The binder covered a largely nonpolar surface of an ArsR family DNA-binding transcriptional regulator from Actinomycetes, where an early helix and the loop after it met helices and loops near the C-terminus. The binder was a nanobody (VHH) of 112 residues, numbered here sequentially along the chain rather than by an antibody scheme.

Target sequence: MTHVADLHTVLAALAEPVRLEMTRRLFVTGEAVGCAALYDTVTKATASHHFKILREAGIVERHALGQGAAYTLRFEEVEAAYPGLLAAVLNAAPTR

Starting binder sequence: EVQLVESGGGLVQAGGSLRLSCVASGILVSKHQLAWYRQPPGNERDWVATILLSVIVYADSVKGRFTVSRDNAKNTLYLQMNSLEPEDTATYYCWDVTSKIWGQGTLVTVSS

Backbone model:
């Protein structure tokens, strides 16, 4: 499986507001979540692009879910690579 | 069988503090992802905070006022609530994200 990317790549992946909110929702729910539950304001195609960026940075893992996809946060791997990063980033983000 | 039992709720004046406890059985609080939710009267349950290992994330409405902690020896999750406001009035629930089990809830009433 993909390793967690270098810090620059991880930070770039989390800098975009949609991807940051996707990551926050994955943490709060704690399990594989279907794509539609992770975004509100973008199309499915745009959401797929964002998930690809997160997956390539090693932040999320994609799983098949029926005809679609579900995602999990690679929490332990990201925390091991960058201790404290998720706490700082996710708590600094505005919540809805 | 997994059980979560909240306690510590009550009536408190605005500006006051209260500590809620969630005693777990059937799971280890040190290993499971756990959360606090609250349900204001007549409203849906709102997320308050989630803890997994050493990472705790809070809702904006409670940041800086509420603190989550654990006592692994007592298998207990805590919610320390400071600077309480009338808007914090709710039934507070402990939720095990991992096993999908709710506690029974404990009522917190903040009077002006």
């Amino acid at each position: 499986m993909t390793h967690v990317a270098d810090l620059h790549t991880v930070l770039a992946a989390l800098a975009e507001p949609v991807r940051l909110e996707m990551t926050r929702r994955l943490f709060v729910t704690g399990e594989a979540v279907g794509c539609a539950a992770l975004y509100d304001t973008v199309t499915k195609a745009t959401a797929s692009h964002h998930f690809k960026i997160l997956r390539e940075a090693g932040i999320v893992e994609r799983h098949a879910l029926g005809q679609g996809a579900a995602y999990t946060l690679r929490f332990e791997e990201v925390e091991a690579a960058y201790p404290g990063l998720l706490a700082a980033v996710l708590n600094a983000a505005p919540t809805r | 069988e997994v059980q979560l039992v909240e306690s510590g709720g009550g009536l408190v004046q605005a500006g006051g503090s209260l500590r809620l406890s969630c005693v777990a059985s059937g799971i280890l609080v040190s290993k499971h992802q756990l959360a606090w939710y609250r349900q204001p009267p007549g409203n849906e349950r709102d997320w308050v905070a989630t803890i997994l290992l050493s990472v705790i994330v809070y809702a904006d409405s409670v940041k800086g006022r509420f603190t989550v902690s654990r006592d692994n020896a007592k298998n207990t999750l805590y919610l320390q609530m400071n600077s309480l406001e009338p808007e914090d009035t709710a039934t507070y629930y402990c939720w095990d994200v991992t096993s999908k089990i709710w506690g029974q809830g404990t009522l917190v009433t903040v009077s002006s």

All structures were predicted, and all changes in binding were computed from them, not measured.

At the start, the binder's CDR2 supplied most of the interface, laying T50, L52, L53, V55 and V57 over a patch formed by target F27, F75, A87, L90 and N91. The backbones of binder I56 and Y58 hydrogen-bonded to target N91. Around this center, the binder's framework, CDR1 and CDR3 made further contacts, including a salt bridge from K100 to target E31. Each mutant was built on and compared with the baseline, meaning the best design up to that point.

The first mutant combined T50F and Y58F. Binder T50 had rested against target F27, and the backbone of Y58 had hydrogen-bonded to target R24 and N91. Introducing the pair gave a large decline in predicted binding, and the starting design was kept. The mutant could not be placed reliably on the target. A phenyl ring at position 50 may have crowded target F27, though neither substitution was tested alone.

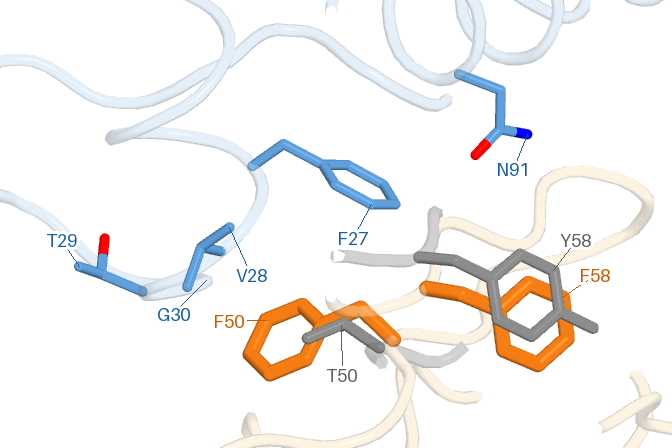
T50F and Y58F near target F27, V28 and N91, with old side chains in gray, new ones in orange and target residues in blue. The close-ups each come from a single predicted structure, whose polar contacts are dashed; the text follows the consensus of the predictions, so the two can differ.

L53G removed a CDR2 side chain that had leaned on target F75. This variant gained predicted affinity and became the baseline. The glycine only grazed target F75, but binder T50 now reached target V28, and binder V97 reached target T29. A smaller, more flexible residue may have let the binder settle closer elsewhere.

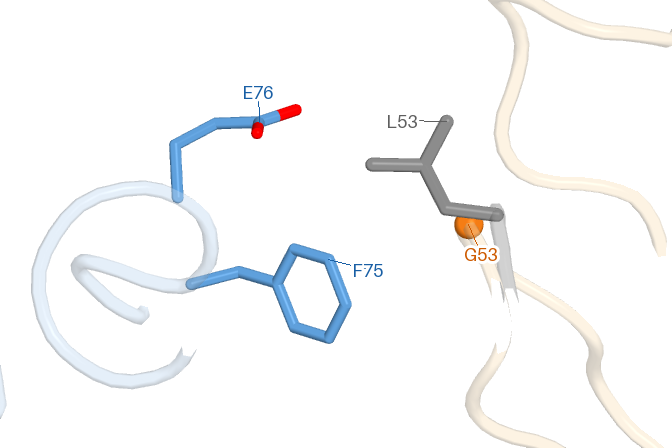
L53G beside target F75 and E76.

V55I added a carbon to a CDR2 side chain lying among target F27, F75 and A87. When the binder took it on, the result was a loss of modelled binding, so valine stayed. The isoleucine held all the old contacts and added target L86. More nonpolar contact was evidently not enough, and the contacts did not explain the loss.

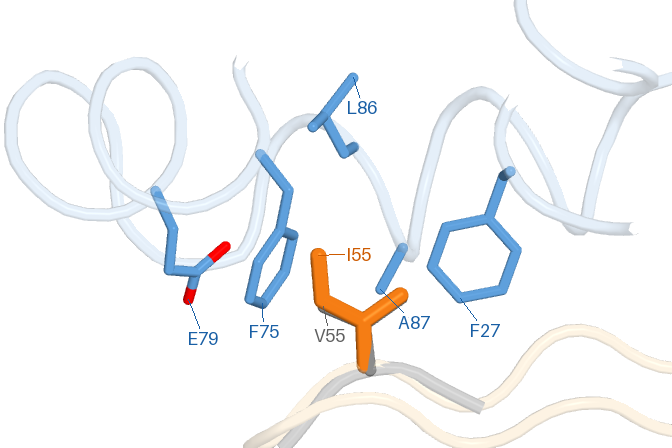
V55I among target F27, F75, E79, L86 and A87.

L34M and L52I came together. Binder L34, in CDR1, had made no lasting contact with the target, while L52 had lain against target F27 and F75. The pair brought a decline in computed binding and was dropped. M34 likewise stayed off the target and I52 touched the same two rings, but binder T50 lost target V28. Branching nearer the backbone at position 52 may have shifted the loop.

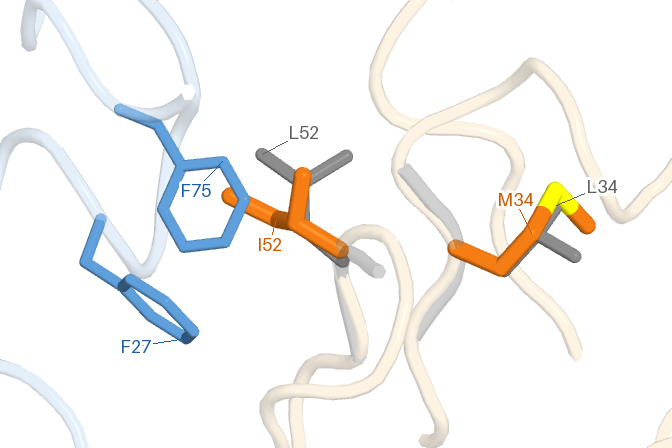
L52I and L34M, with target F27 and F75.

The next mutant carried L52V and V55K. Both original side chains had touched target F27 and F75, and V55 had also met target A87. The variant lost a great deal of predicted affinity, and the baseline stood. No dependable bound arrangement emerged. Shortening one side chain while charging the other may have left the aromatic patch poorly covered.

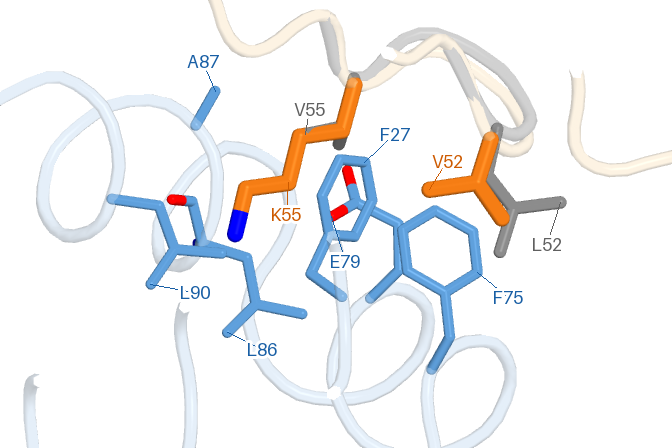
V55K and L52V overlaid on the baseline pose, near target F27, F75, E79 and A87.

L52I was then tried alone, replacing the leucine that sat on target F27 and F75. The result was a loss of predicted binding, and leucine was retained. Isoleucine still met both rings, and binder D60 gained a hydrogen bond to target T95. The earlier decline therefore did not require L34M. The contacts offered no clear cause, but a poor fit for beta-branched residues would be consistent with both the isoleucine and valine mutants.

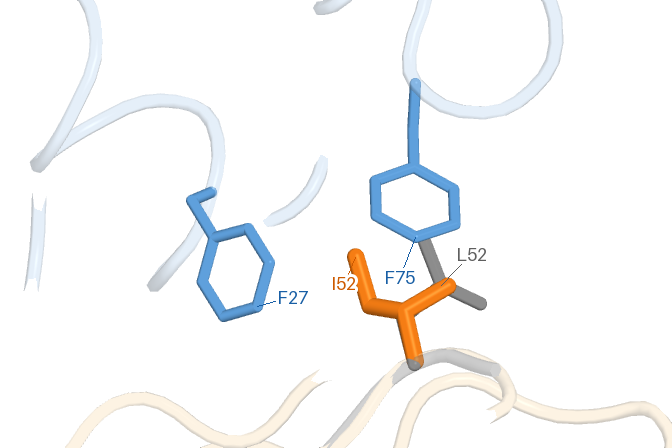
L52I against target F27 and F75.

G53F and Y58S changed a glycine that had brushed target F75 and a tyrosine whose backbone had bonded to target N91. Introducing them lowered modelled binding, and neither was kept. F53 lay against target F75 and E76, whereas S58 lost the hydrogen bond and only skimmed target N91 and T95. The tyrosine may have helped position its own backbone, or renewed bulk at position 53 may have undone the benefit of glycine.

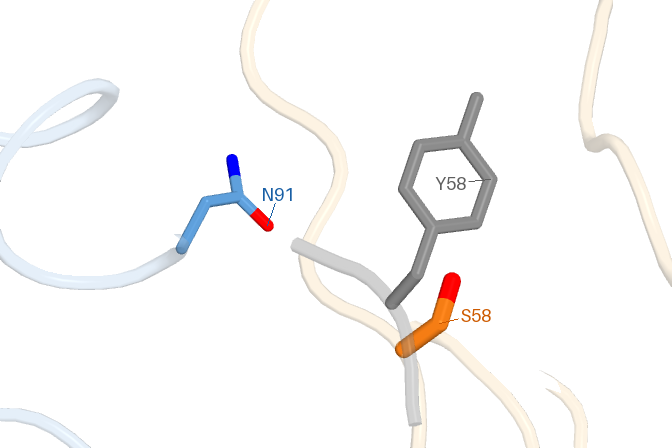
Y58S next to target N91.

L52R and V55R put arginines in place of two nonpolar residues covering target F27 and F75, with V55 also touching target A87. This variant gained predicted affinity, and both substitutions entered the baseline. R52 still lay on both rings. R55 left target F27, stretched along target F75, G84 and A87, and formed a salt bridge with target E79. Binder V57 picked up target A87, while T50 lost target V28. Arginine's long chain and flat tip can cover nonpolar surface while carrying charge to its rim, which probably suited this site. The earlier lysine at position 55 had come with L52V, so it was no clean test of charge.

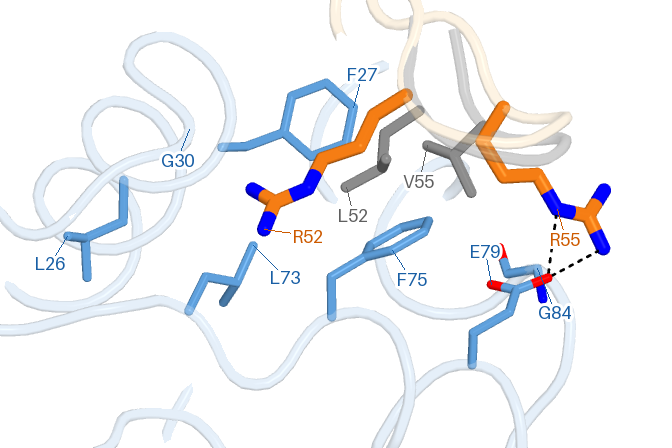
V55R and L52R among target L26, F27, F75, E79 and G84.

R55V and I56M followed. R55 had paired with target E79, and I56 had bonded to target N91 through its backbone. With both in place, the result was a loss of computed binding, leaving the baseline as it was. M56 kept the backbone bond, while V55 returned to target F27, F75 and A87 without the salt bridge. Binder V57, D60 and K63 also lost contacts with target A87, T95 and A93, respectively. The missing arginine was the likelier cause, although it was not isolated.

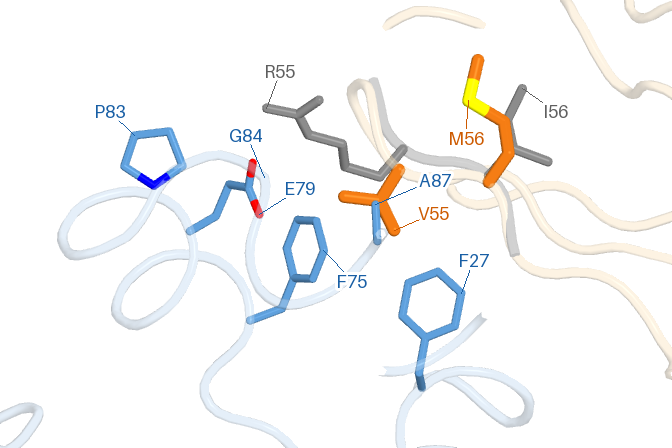
R55V and I56M, with target F27, F75, E79, G84 and A87.

V57T exchanged a methyl group for a hydroxyl in a CDR2 residue nestled among target F27, A87 and L90. Introducing it produced a steep decline in predicted binding, and valine stayed. The model found no trustworthy placement for the mutant. Because threonine and valine are nearly the same shape, the probable cost was burying a polar group in a nonpolar pocket.

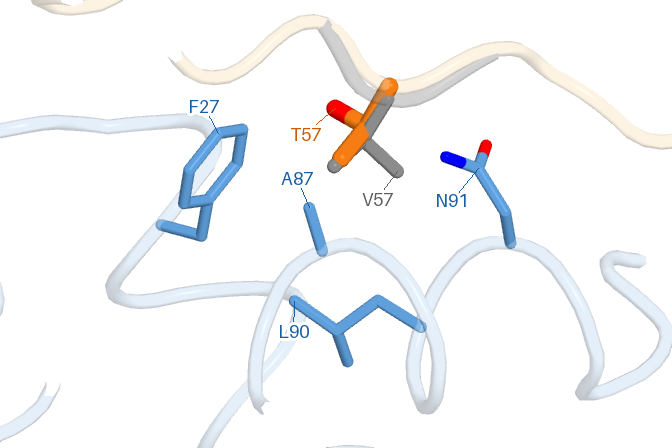
V57T overlaid on the baseline pose, among target F27, A87, L90 and N91.

R52D and Y58N replaced the arginine lying on target F27 and F75 and the tyrosine whose backbone held target N91. The variant lost much of its modelled affinity and was set aside. Its position on the target was uncertain. A short carboxylate would cover aromatic rings poorly and might be repelled by nearby target E76, though Y58N could also have contributed.

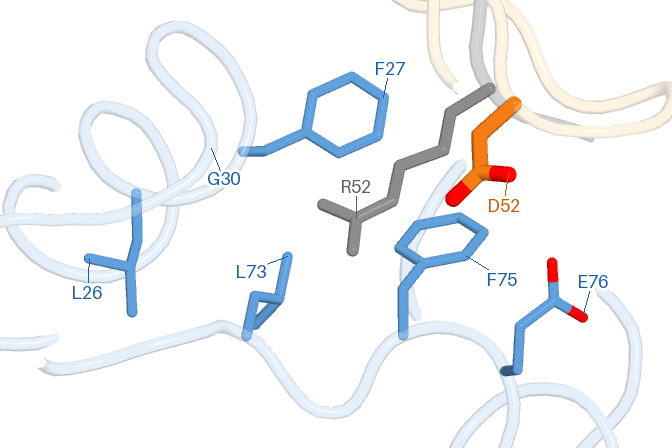
R52D near target F27, F75 and E76.

V57H was paired with A59L. Binder V57 had occupied the pocket of target F27, A87 and L90, and A59 had lightly touched target T95. When the binder took on both, the result was a large predicted loss, and the baseline held. No convincing complex formed in the model. Histidine was plausibly too large and polar for the pocket, but the leucine's share was unknown.

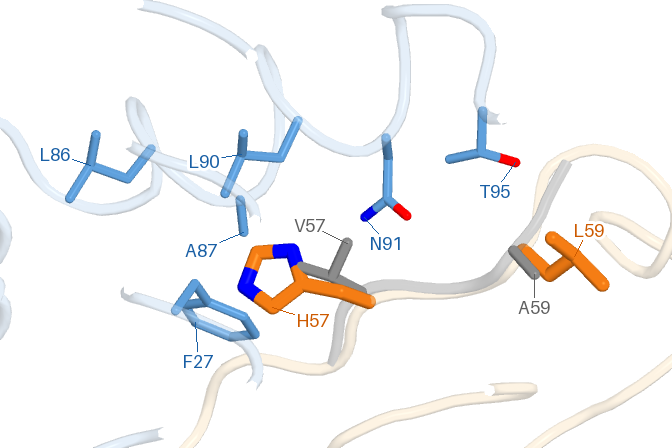
V57H and A59L overlaid on the baseline pose, with target F27, A87, L90 and T95.

V57M placed a longer nonpolar chain where valine had met target F27, A87 and L90. It brought a sharp decline in computed binding and was not kept. Again the binding mode could not be resolved. This single substitution suggested that the pocket constrained size and shape as well as polarity.

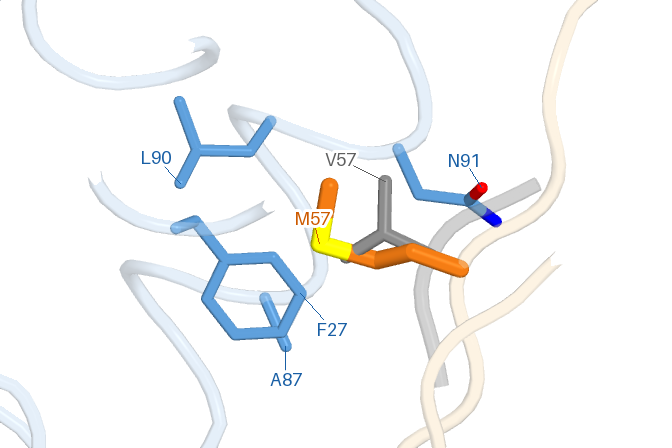
V57M among target F27, A87, L90 and N91.

I56A trimmed a CDR2 residue whose only contact had been a backbone hydrogen bond to target N91. The variant gained predicted affinity and became the baseline. Alanine preserved that bond, so a large side chain appeared unnecessary here. The unchanged contacts left the gain unexplained.

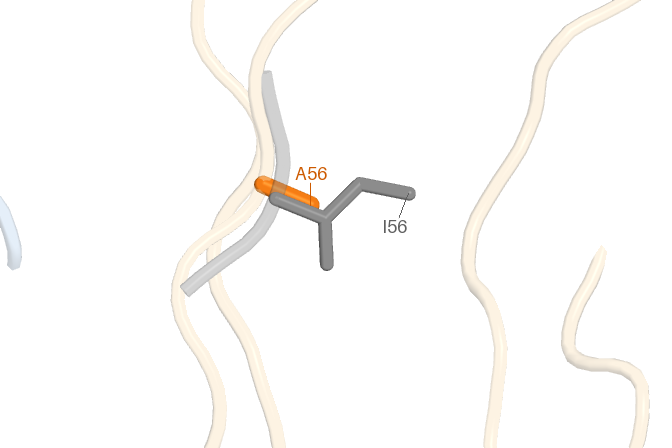
I56A on the binder, with no target residue near enough to be drawn.

Q33G in CDR1 came with V97T in CDR3. In the baseline, Q33 had only brushed target G30, and V97 had made glancing contact with target V28, T29 and G30. The result was an improvement in modelled binding, and both were carried forward. G33 had no persistent contact, while T97 settled against target T29. Binder W95 also met target T29, and binder T50 and K100 hydrogen-bonded to the backbones of target V28 and T29, respectively. Together the substitutions seemed to let this helix end sit closer, but neither could be credited alone.

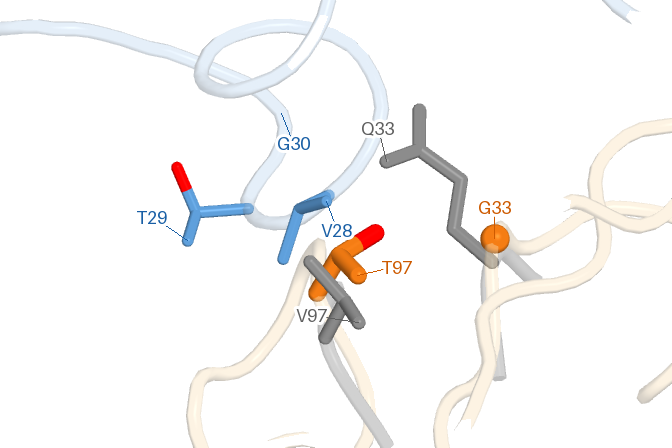
V97T and Q33G beside target V28, T29 and G30.

G53P and V57I altered the glycine grazing target F75 and the valine enclosed by target F27, A87, L90 and N91. Introducing them caused a large decline in predicted binding, and both were discarded. P53 just reached target E76, I57 kept the valine's partners, and binder R52 gained a hydrogen bond to the backbone of target L26. These contacts did not account for the drop. Proline may have strained the loop, or isoleucine may have overfilled the pocket.

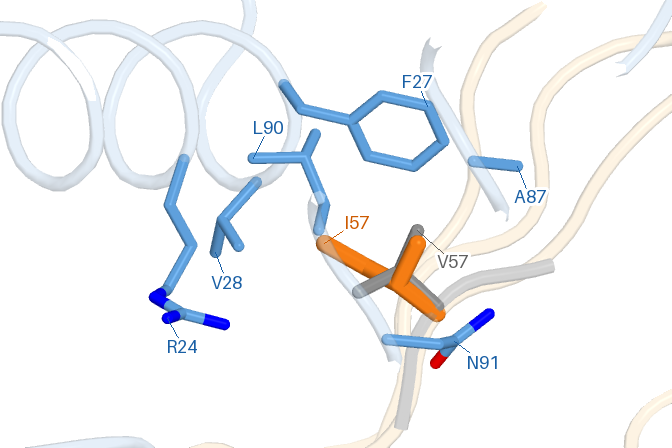
V57I among target F27, A87, L90 and N91.

R52L and V57L were tested together. R52 had covered target F27 and F75 and bonded to the backbone of the former, while V57 had contacted target F27, A87, L90 and N91. This variant lost predicted affinity heavily, and the baseline remained. L52 touched both rings without the hydrogen bond, and L57 no longer met target A87. Either could have mattered, and a misfit at position 57 would agree with the other replacements there.

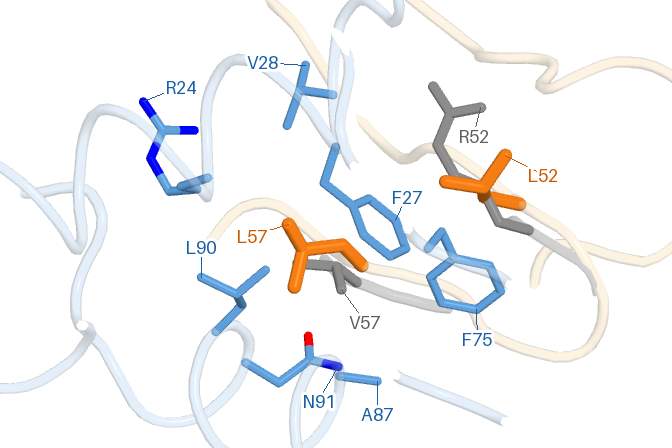
V57L and R52L, with target F27, F75, A87, L90 and N91.

G33Q and R55V restored two starting residues. G33 had made no steady contact, and R55 had run along target F75, G84 and A87 to pair with target E79. The result was a large loss of computed binding, so neither was adopted. Q33 bonded to the backbones of target F27 and V28, while binder R52 and T50 lost their bonds to those same residues, suggesting competition. V55 touched target F27, F75 and A87 but could not pair with target E79. New salt bridges, from binder R52 to target E76 and binder K100 to target E31, did not compensate.

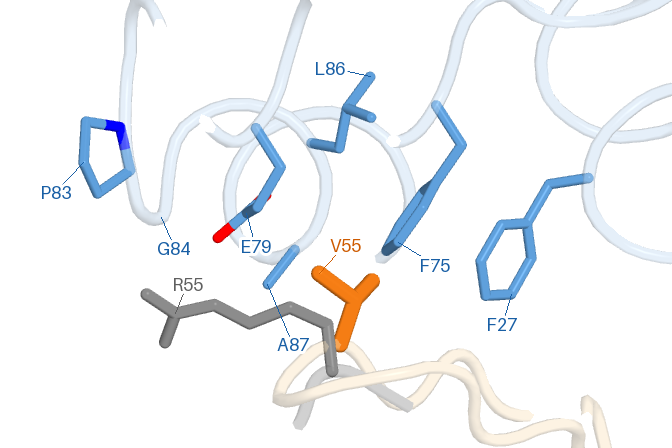
R55V among target F27, F75, E79, G84 and A87.

The best design overall carried Q33G, L52R, L53G, V55R, I56A and V97T. It was predicted to bind far better than the start, with a confidently modelled interface.

Final binder sequence: EVQLVESGGGLVQAGGSLRLSCVASGILVSKHGLAWYRQPPGNERDWVATIRGSRAVYADSVKGRFTVSRDNAKNTLYLQMNSLEPEDTATYYCWDTTSKIWGQGTLVTVSS

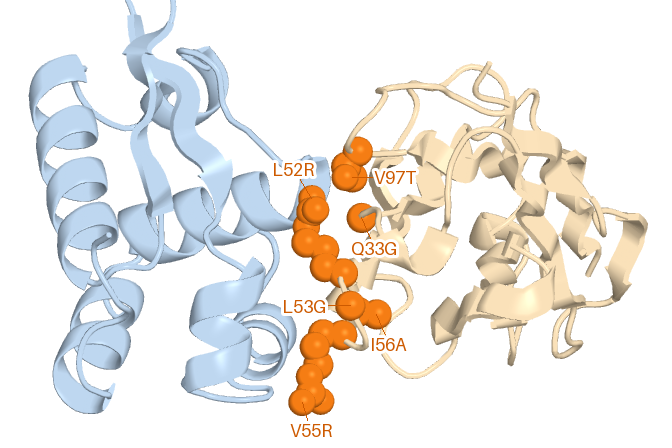
The whole final complex, with the target in pale blue, the binder in pale orange and side chains that differ from the start as orange spheres.

The predictions favored a binder whose CDR2 covered target F27 and F75 and seated a valine at position 57 against target F27, A87 and L90. Arginines at binder positions 52 and 55 were favored as a pair, one lying on the aromatic rings and the other reaching target E79. Positions 56 and 58 held target N91 through their backbones, with alanine sufficient at 56 and tyrosine best retained at 58, although it was never changed alone. Glycine was preferred at 53. Small residues at 33, 50 and 97 (glycine, threonine and threonine) suited the helix end around target V28 and T29, while framework D60 and K63 held the target's C-terminal stretch.

The predictions disfavored larger or more polar residues at binder position 57, where every mutant fared far worse, and isoleucine at 52 or 55. Paired substitutions also argued, less directly, against an aromatic ring at 50, an acid at 52, proline or phenylalanine at 53, and giving up the arginine at 55. Added contacts alone were a poor guide: modelled binding favored a close fit at the nonpolar center, complementary charge at its rim and little bulk around it.